The target is subunit IIA of a PTS sugar transporter from Bacillota, part of the bacterial system that phosphorylates sugars as it imports them. The site combines helices, loops and a little strand, with hydrophobic side chains flanked by polar and charged ones. The binder is an 84-residue minibinder that meets it with its first and third helices.

Target sequence: MAFIKIENLKIRSEAMDAYTALREIGKLLVDAQSVKSQYIENMISSYQEFGPYFVIAPGVAIAHAKPDESVLRDDIALMICHSPVIFNSHNDPVTLLFGLCATGSHQHMEVLMKVANLLSDTDAQKQIMAVNNVSQLYELLNDLSEETQKG

Starting binder: MKYIKELYKLGYKFLQEYSKEDDAKGRKKIREKYQKKFGELAEEIEEENDDEEVIEFVRWESELFKVYFKIIQKLDEQKKKEKQ

The two are predicted to dock like this:
């Protein structure tokens, strides 16, 4: 039912550099047993080689690496960065950092559509940034996901 | 991996051009330009490779780019409404 599991949510007030932010969002996926630790290194290697390709819109990143054997299941995580992260992208600074892993090309379309709908609504983004804890974030994300389905 | 580099390079160039354009028509033109470029690159990679892992990877990144295009298009539509 939940589009992002509560254990895959994090709110950070402390400043983080780009590498720390990638390791933190990747750690959520490791702790969820959705990826091996190698997936974190894969994301960091991709960032070092290709730059901040995953910062897709102002303030928003969807960190990911190529599907490979380090991905155990499809999953998604979200970290709210109140001290926004600089990735050296034209879309910096990032306040909404998603982490994504997939075992294949088509298995995440429903979740990605929910992310797209959420990110396309600036009022939703403002509400997300205003929550005080992970429980409120979890409930808000579920409520917002259901509202977009009704529209 | 050569294919990863080419795909991500194209995506990064799209984001750079897109971030510099403020006009709605210009932004749409940039989205259409890069959707075509990405489709052409994906076809080229698939024609030059028989490896199923490469083909699945190209398909995976293609689906992610489609989602990225949808997100930024919707954000542009929302931003336009707020200015009015």
């Amino acid at each position: 039912m939940a589009f992002i599991k509560i254990e895959n949510l994090k709110i950070r007030s402390e400043a983080m550099d780009a590498y720390t932010a990638l390791r933190e969002i990747g750690k959520l996926l490791v702790d969820a047993q959705s990826v091996k630790s190698q997936y974190i290194e894969n994301m960091i290697s991709s960032y070092q080689e290709f730059g901040p390709y995953f910062v897709i819109a102002p303030g928003v990143a969807i960190a990911h690496a190529k599907p490979d054997e380090s991905v155990l299941r499809d999953d998604i995580a979200l970290m709210i960065c109140h001290s926004p992260v600089i990735f050296n992208s034209h879309n910096d600074p990032v306040t909404l950092l998603f982490g994504l892993c997939a075992t294949g090309s088509h298995q995440h379309m429903e979740v990605l559509m929910k992310v797209a709908n959420l990110l396309s609504d600036t009022d939703a983004q403002k509400q997300i940034m205003a929550v005080n804890n992970v429980s409120q974030l979890y409930e808000l994300l579920n409520d917002l996901s259901e509202e977009t389905q009704k529209g | 991996m050569k294919y990863i580099k080419e795909l991500y390079k194209l995506g990064y160039k799209f984001l750079q051009e897109y971030s510099k354009e403020d006009d709605a028509k210009g932004r749409k033109k940039i989205r259409e330009k890069y959707q075509k470029k990405f489709g052409e690159l994906a076809e080229e990679i698939e024609e030059e490779n028989d490896d199923e892992e490469v083909i699945e990877f190209v398909r995976w990144e293609s689906e992610l780019f489609k989602v990225y295009f949808k997100i930024i298009q919707k954000l542009d539509e929302q931003k336009k409404k707020e200015k009015q």

Every structure here is computed, and every verdict on binding comes from a predicted interface, with nothing measured. Each variant is built on the current lead and compared with it.

The first variant pairs K5R with L15S, both on helix 1. Binder K5 rests against target F50, and L15 against target I56. With both in place, predicted binding rises sharply, and this becomes the current lead. R5 keeps the F50 contact and adds a salt bridge to target E49, while S15 only grazes target H90 and N91. Other contacts shift too: binder Y12 moves from target P52 to H90, and binder E61 gains a hydrogen bond to target H64. The salt bridge is a plausible contributor, though the two mutations cannot be separated.

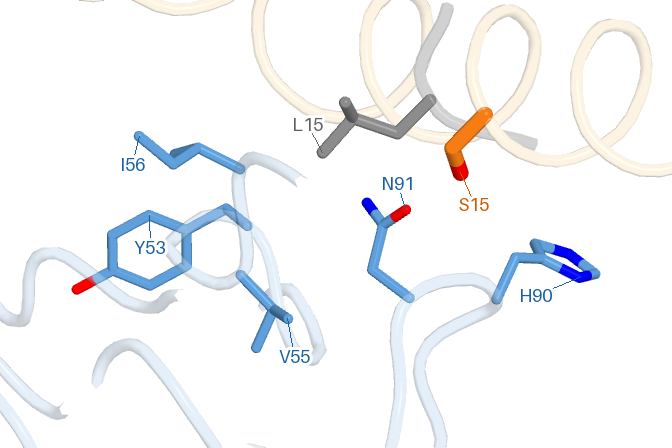
L15S near target I56, H90 and N91, with the old side chain in gray, the new one in orange and target residues in blue. Here and below, any dashes link polar atoms that lie close in one sampled model; some don't hold up in repeat predictions, and the text doesn't count them.

Next is S19P, at a helix 1 serine that just brushes target H90. With proline introduced, the modelled affinity falls steeply. The binder no longer has a confident pose. Since the serine made so little contact, the likely cause is proline disrupting the helix.

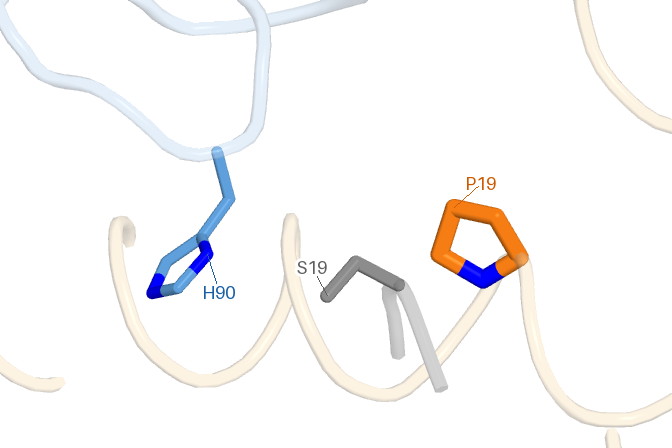
S19P beside target H90, with the variant laid onto the earlier design's pose.

F57Y adds a hydroxyl to a helix 3 ring that lies against target K66. Predicted binding remains comparable, so the lead keeps F57. The tyrosine makes the same contact, and a new hydrogen bond from binder S15 to target H90 brings no evident gain.

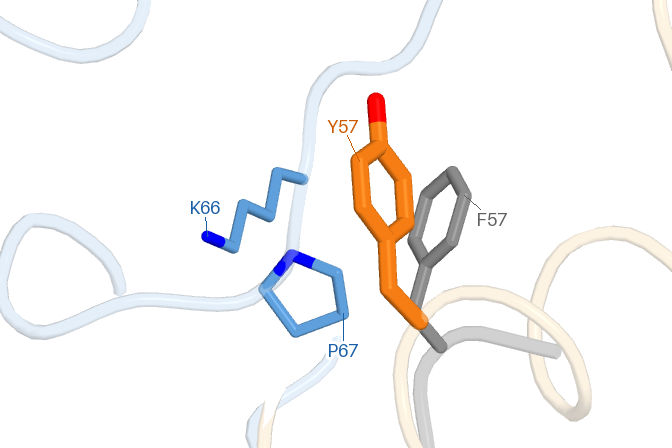
F57Y with target K66 and P67.

I71V trims a methyl group from a helix 3 residue touching target A116 and L119. This is predicted to make a tighter binder, and it becomes the current lead. Valine touches the same residues, so the contacts do not explain the gain. Perhaps the smaller side chain sits more comfortably against the target helix.

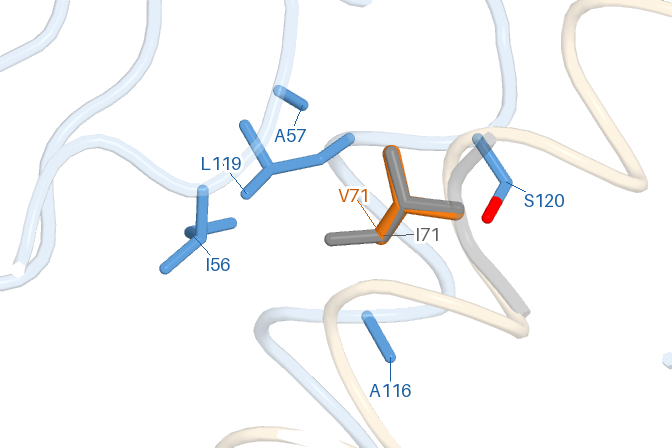
I71V among target I56, A116, L119 and S120.

F57Y is then tried on this new lead, where the phenylalanine still leans on target K66. Computed affinity is essentially unaltered, and F57 stays. The K66 contact persists, suggesting that either ring can lie along the lysine's hydrocarbon stem.

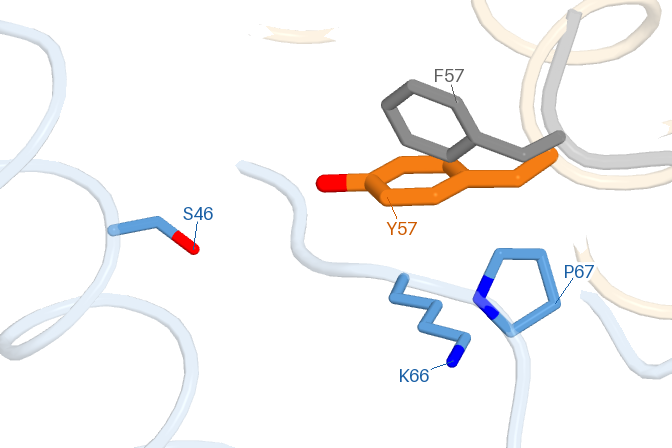
F57Y near target S46, K66 and P67.

R5K and F57M come together. Binder R5 pairs with target E49 and touches F50, while F57 covers target K66. Introducing them greatly decreases the predicted affinity. K5 still touches F50 but loses the salt bridge, and M57 still reaches K66. This fits the idea that arginine, with its longer reach, matters at position 5, although losing the ring at 57 may also cost something.

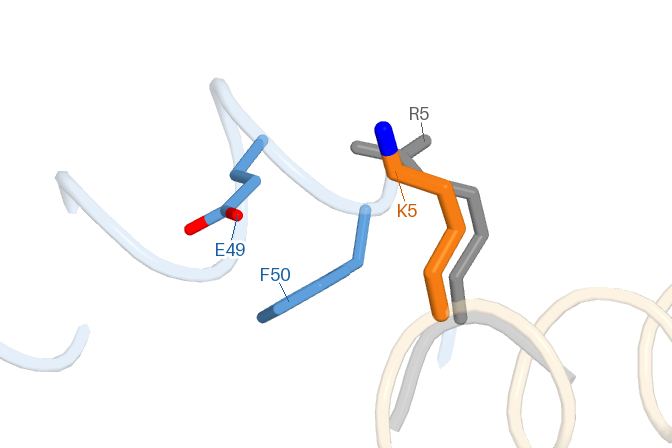
R5K beside target E49 and F50.

Another variant combines R5W and Q78K. Besides the arginine's contacts with target E49 and F50, this involves binder Q78, which hydrogen-bonds to target T122, including its backbone. With these in place, modelled binding drops heavily. No reliable pose emerges. Tryptophan cannot form a salt bridge, and lysine cannot both donate and accept hydrogen bonds as glutamine does, so either could be responsible.

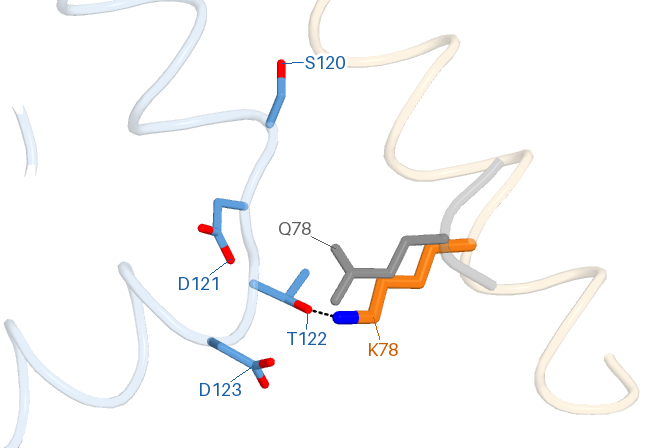
Q78K with target S120, D121, T122 and D123.

L64D changes a leucine in the middle of helix 3 that nestles against target H64 and L112. With aspartate introduced, the predicted affinity plunges. The model cannot place the binder with confidence. Burying a charge is expensive, and that probably explains why this hydrophobic spot rejects it.

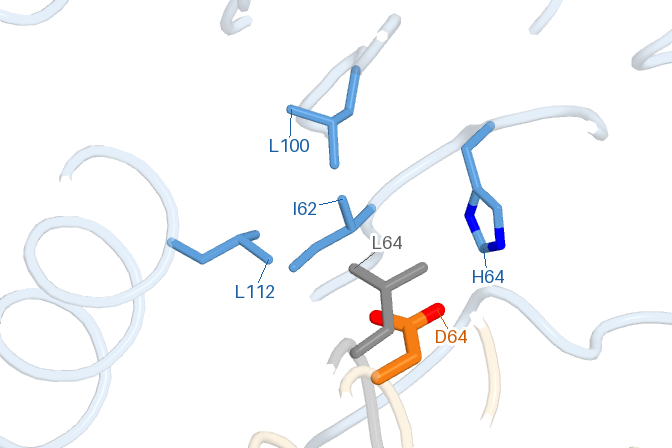
L64D among target I62, H64, L100 and L112, with the variant laid onto the earlier design's pose.

E53I replaces a binder glutamate that lies against target K66 and forms a salt bridge with it. Computed binding deteriorates badly. The isoleucine has no consistent contact with the target, which suggests that the lysine wants an acidic partner here.

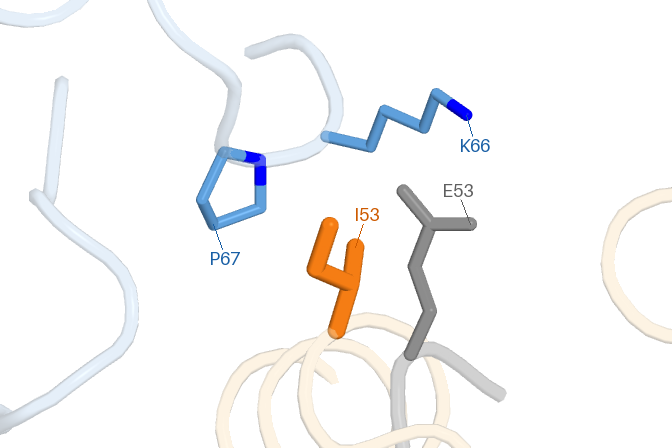
E53I near target K66 and P67.

V71G and K74Y alter neighboring turns of helix 3, where V71 meets target A116 and L119, and K74 meets target S120. The pair is expected to make a far looser binder. Its pose is uncertain. Glycine removes the hydrophobic side chain and tends to destabilize helices, while tyrosine adds bulk. Valine's advantage over isoleucine is therefore no reason to assume that smaller is always better.

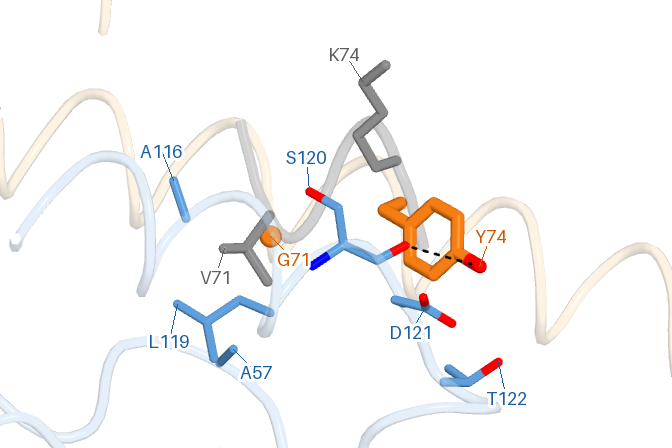
V71G and K74Y with target A116, L119, S120 and T122.

Y68F removes the hydroxyl from binder Y68, which touches target I56 and hydrogen-bonds to target N91. Predicted affinity is severely compromised. The phenylalanine keeps I56 and adds target I62, but the N91 bond is gone. One reading is that a rigid ring suits this spot only when a hydroxyl anchors it.

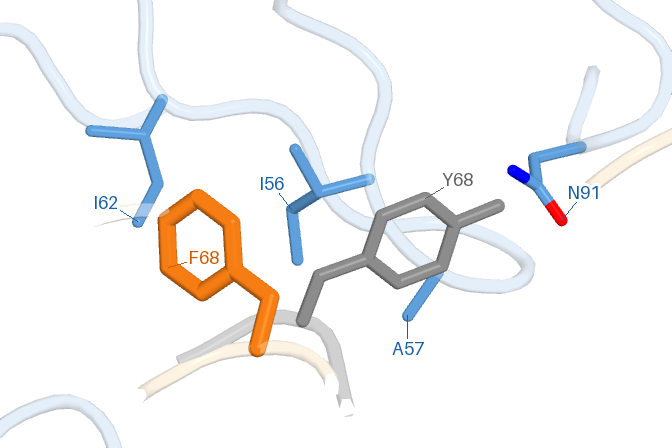
Y68F among target I56, A57, I62 and N91.

S15H is combined with Q78T. Binder S15 sits at the edge of target H90 and N91, and Q78 hydrogen-bonds to target T122. Introducing the pair sharply lowers the modelled affinity. H15 gains a hydrogen bond to N91 while binder Y68 loses its own, and T78 only skims target S120 and T122. The histidine may compete for N91 and the threonine seems too short, but neither effect is isolated.

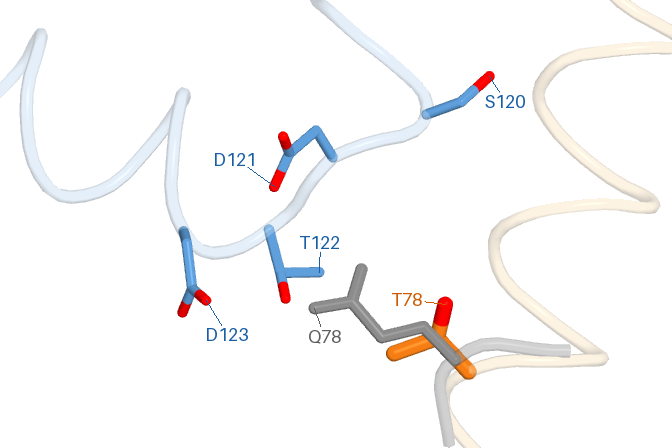
Q78T beside target S120, D121, T122 and D123.

W60Y arrives with Q78R. Binder W60 spreads across target H64, P67, L100, A102 and H108, while Q78 holds target T122. With both in place, predicted binding falls. Y60 keeps most of those neighbors but trades H108 for target S105, and R78 gives up T122 for a salt bridge to target D121. That new charge pair apparently does not make up for the smaller ring, the lost hydrogen bonds, or both.

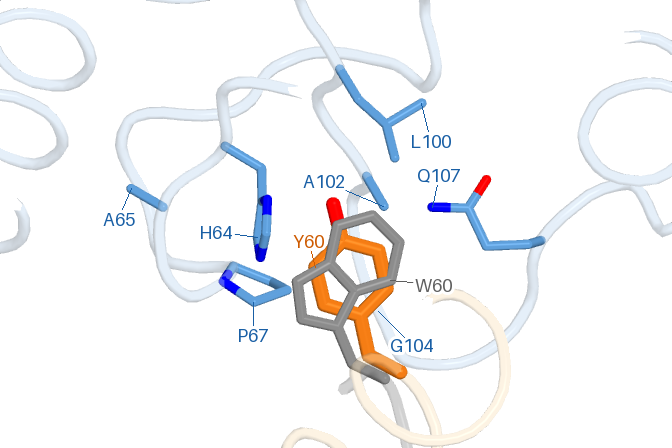
W60Y with target H64, P67, L100 and A102.

E53Y and F57D change two binder residues that contact target K66, the glutamate through a salt bridge and the phenylalanine through packing. With them introduced, the computed affinity falls a long way. Binder Y53 finds no stable contact, D57 touches K66 without a salt bridge, and binder Y68 loses its bond to target N91. Moving the acid one turn along the helix does not seem to reproduce the original arrangement.

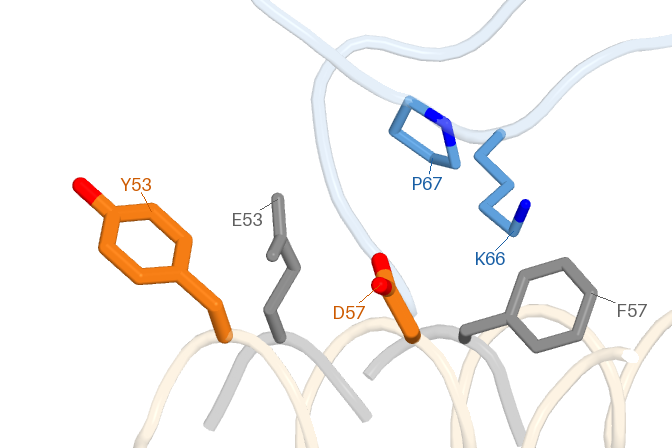
F57D and E53Y near target K66 and P67.

E82F sits near the binder's C-terminus, where the glutamate only lightly touches target T122. Predicted binding deteriorates. The phenylalanine makes equally little contact, and farther away binder W60 loses touch with target H64. The local contacts offer no clear explanation.

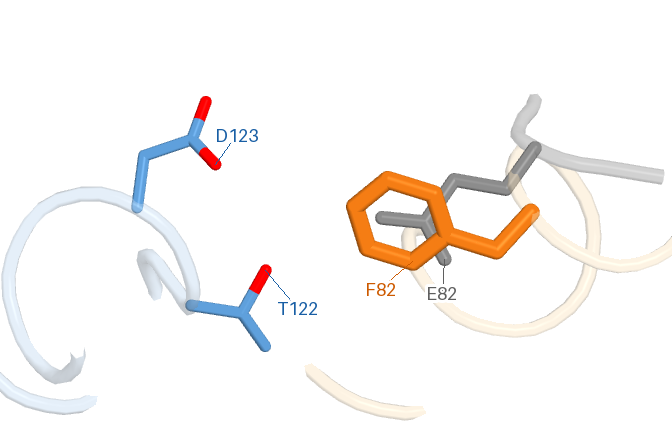
E82F beside target T122 and D123.

Q16E is paired with Y68M. Binder Q16 rests on target H90, and Y68 touches target I56 and hydrogen-bonds to N91. The pair is predicted to make a tighter binder, and it becomes the current lead. E16 stays on H90, and M68 keeps I56 without the N91 bond. That bond is thus dispensable here, and its loss alone is unlikely to explain Y68F. Flexible methionine may fit where a bare ring does not, or glutamate may suit the histidine; the gain belongs to the pair.

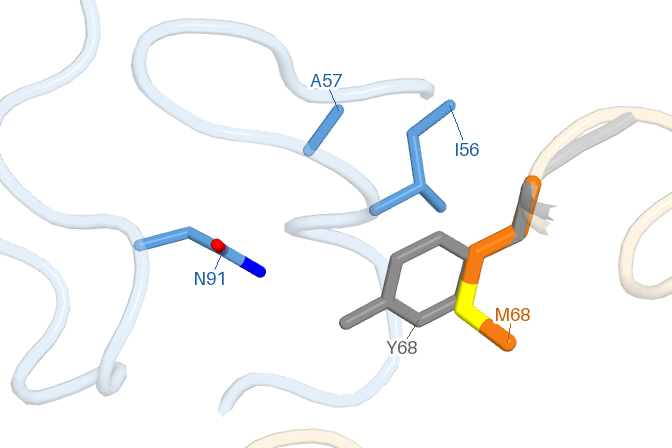
Y68M with target I56, A57 and N91.

This is the best design overall. It carries K5R, L15S, Q16E, Y68M and I71V, has a confidently modelled interface, and is predicted to bind far better than the starting binder.

Final binder: MKYIRELYKLGYKFSEEYSKEDDAKGRKKIREKYQKKFGELAEEIEEENDDEEVIEFVRWESELFKVMFKVIQKLDEQKKKEKQ

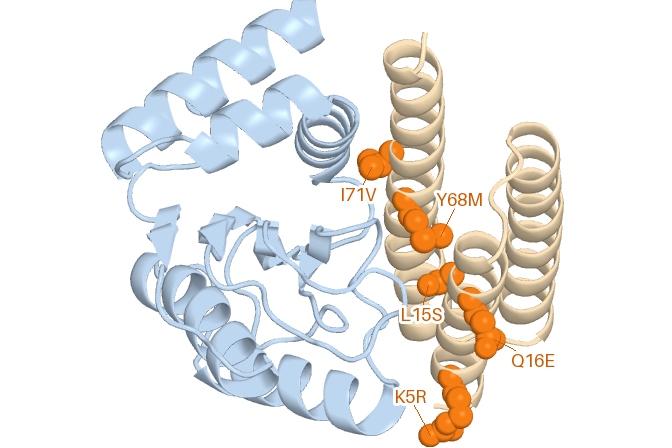
The whole final complex, with the target in pale blue, the binder in pale orange and side chains that differ from the start as orange spheres.

For this target, the predictions favor a hydrophobic stripe along the binder's third helix: tryptophan at 60 over target P67, L100 and A102, leucine at 64 against target H64 and L112, and valine at 71 against target A116 and L119. At 68, facing target I56, the best design uses methionine, alongside E16 on target H90. Tyrosine also serves at 68, whereas phenylalanine fares poorly. Either phenylalanine or tyrosine suits position 57.

Around that stripe, they favor specific polar partners: glutamate at 53 for target K66, arginine at 5 for target E49 and F50, and glutamine at 78 for target T122. The evidence for 5, 60 and 78 comes only from paired mutations, so it is less certain. The predictions argue against a charge at 64, removing the acid at 53, phenylalanine at 82, and helix breakers, namely proline at 19 and possibly glycine at 71.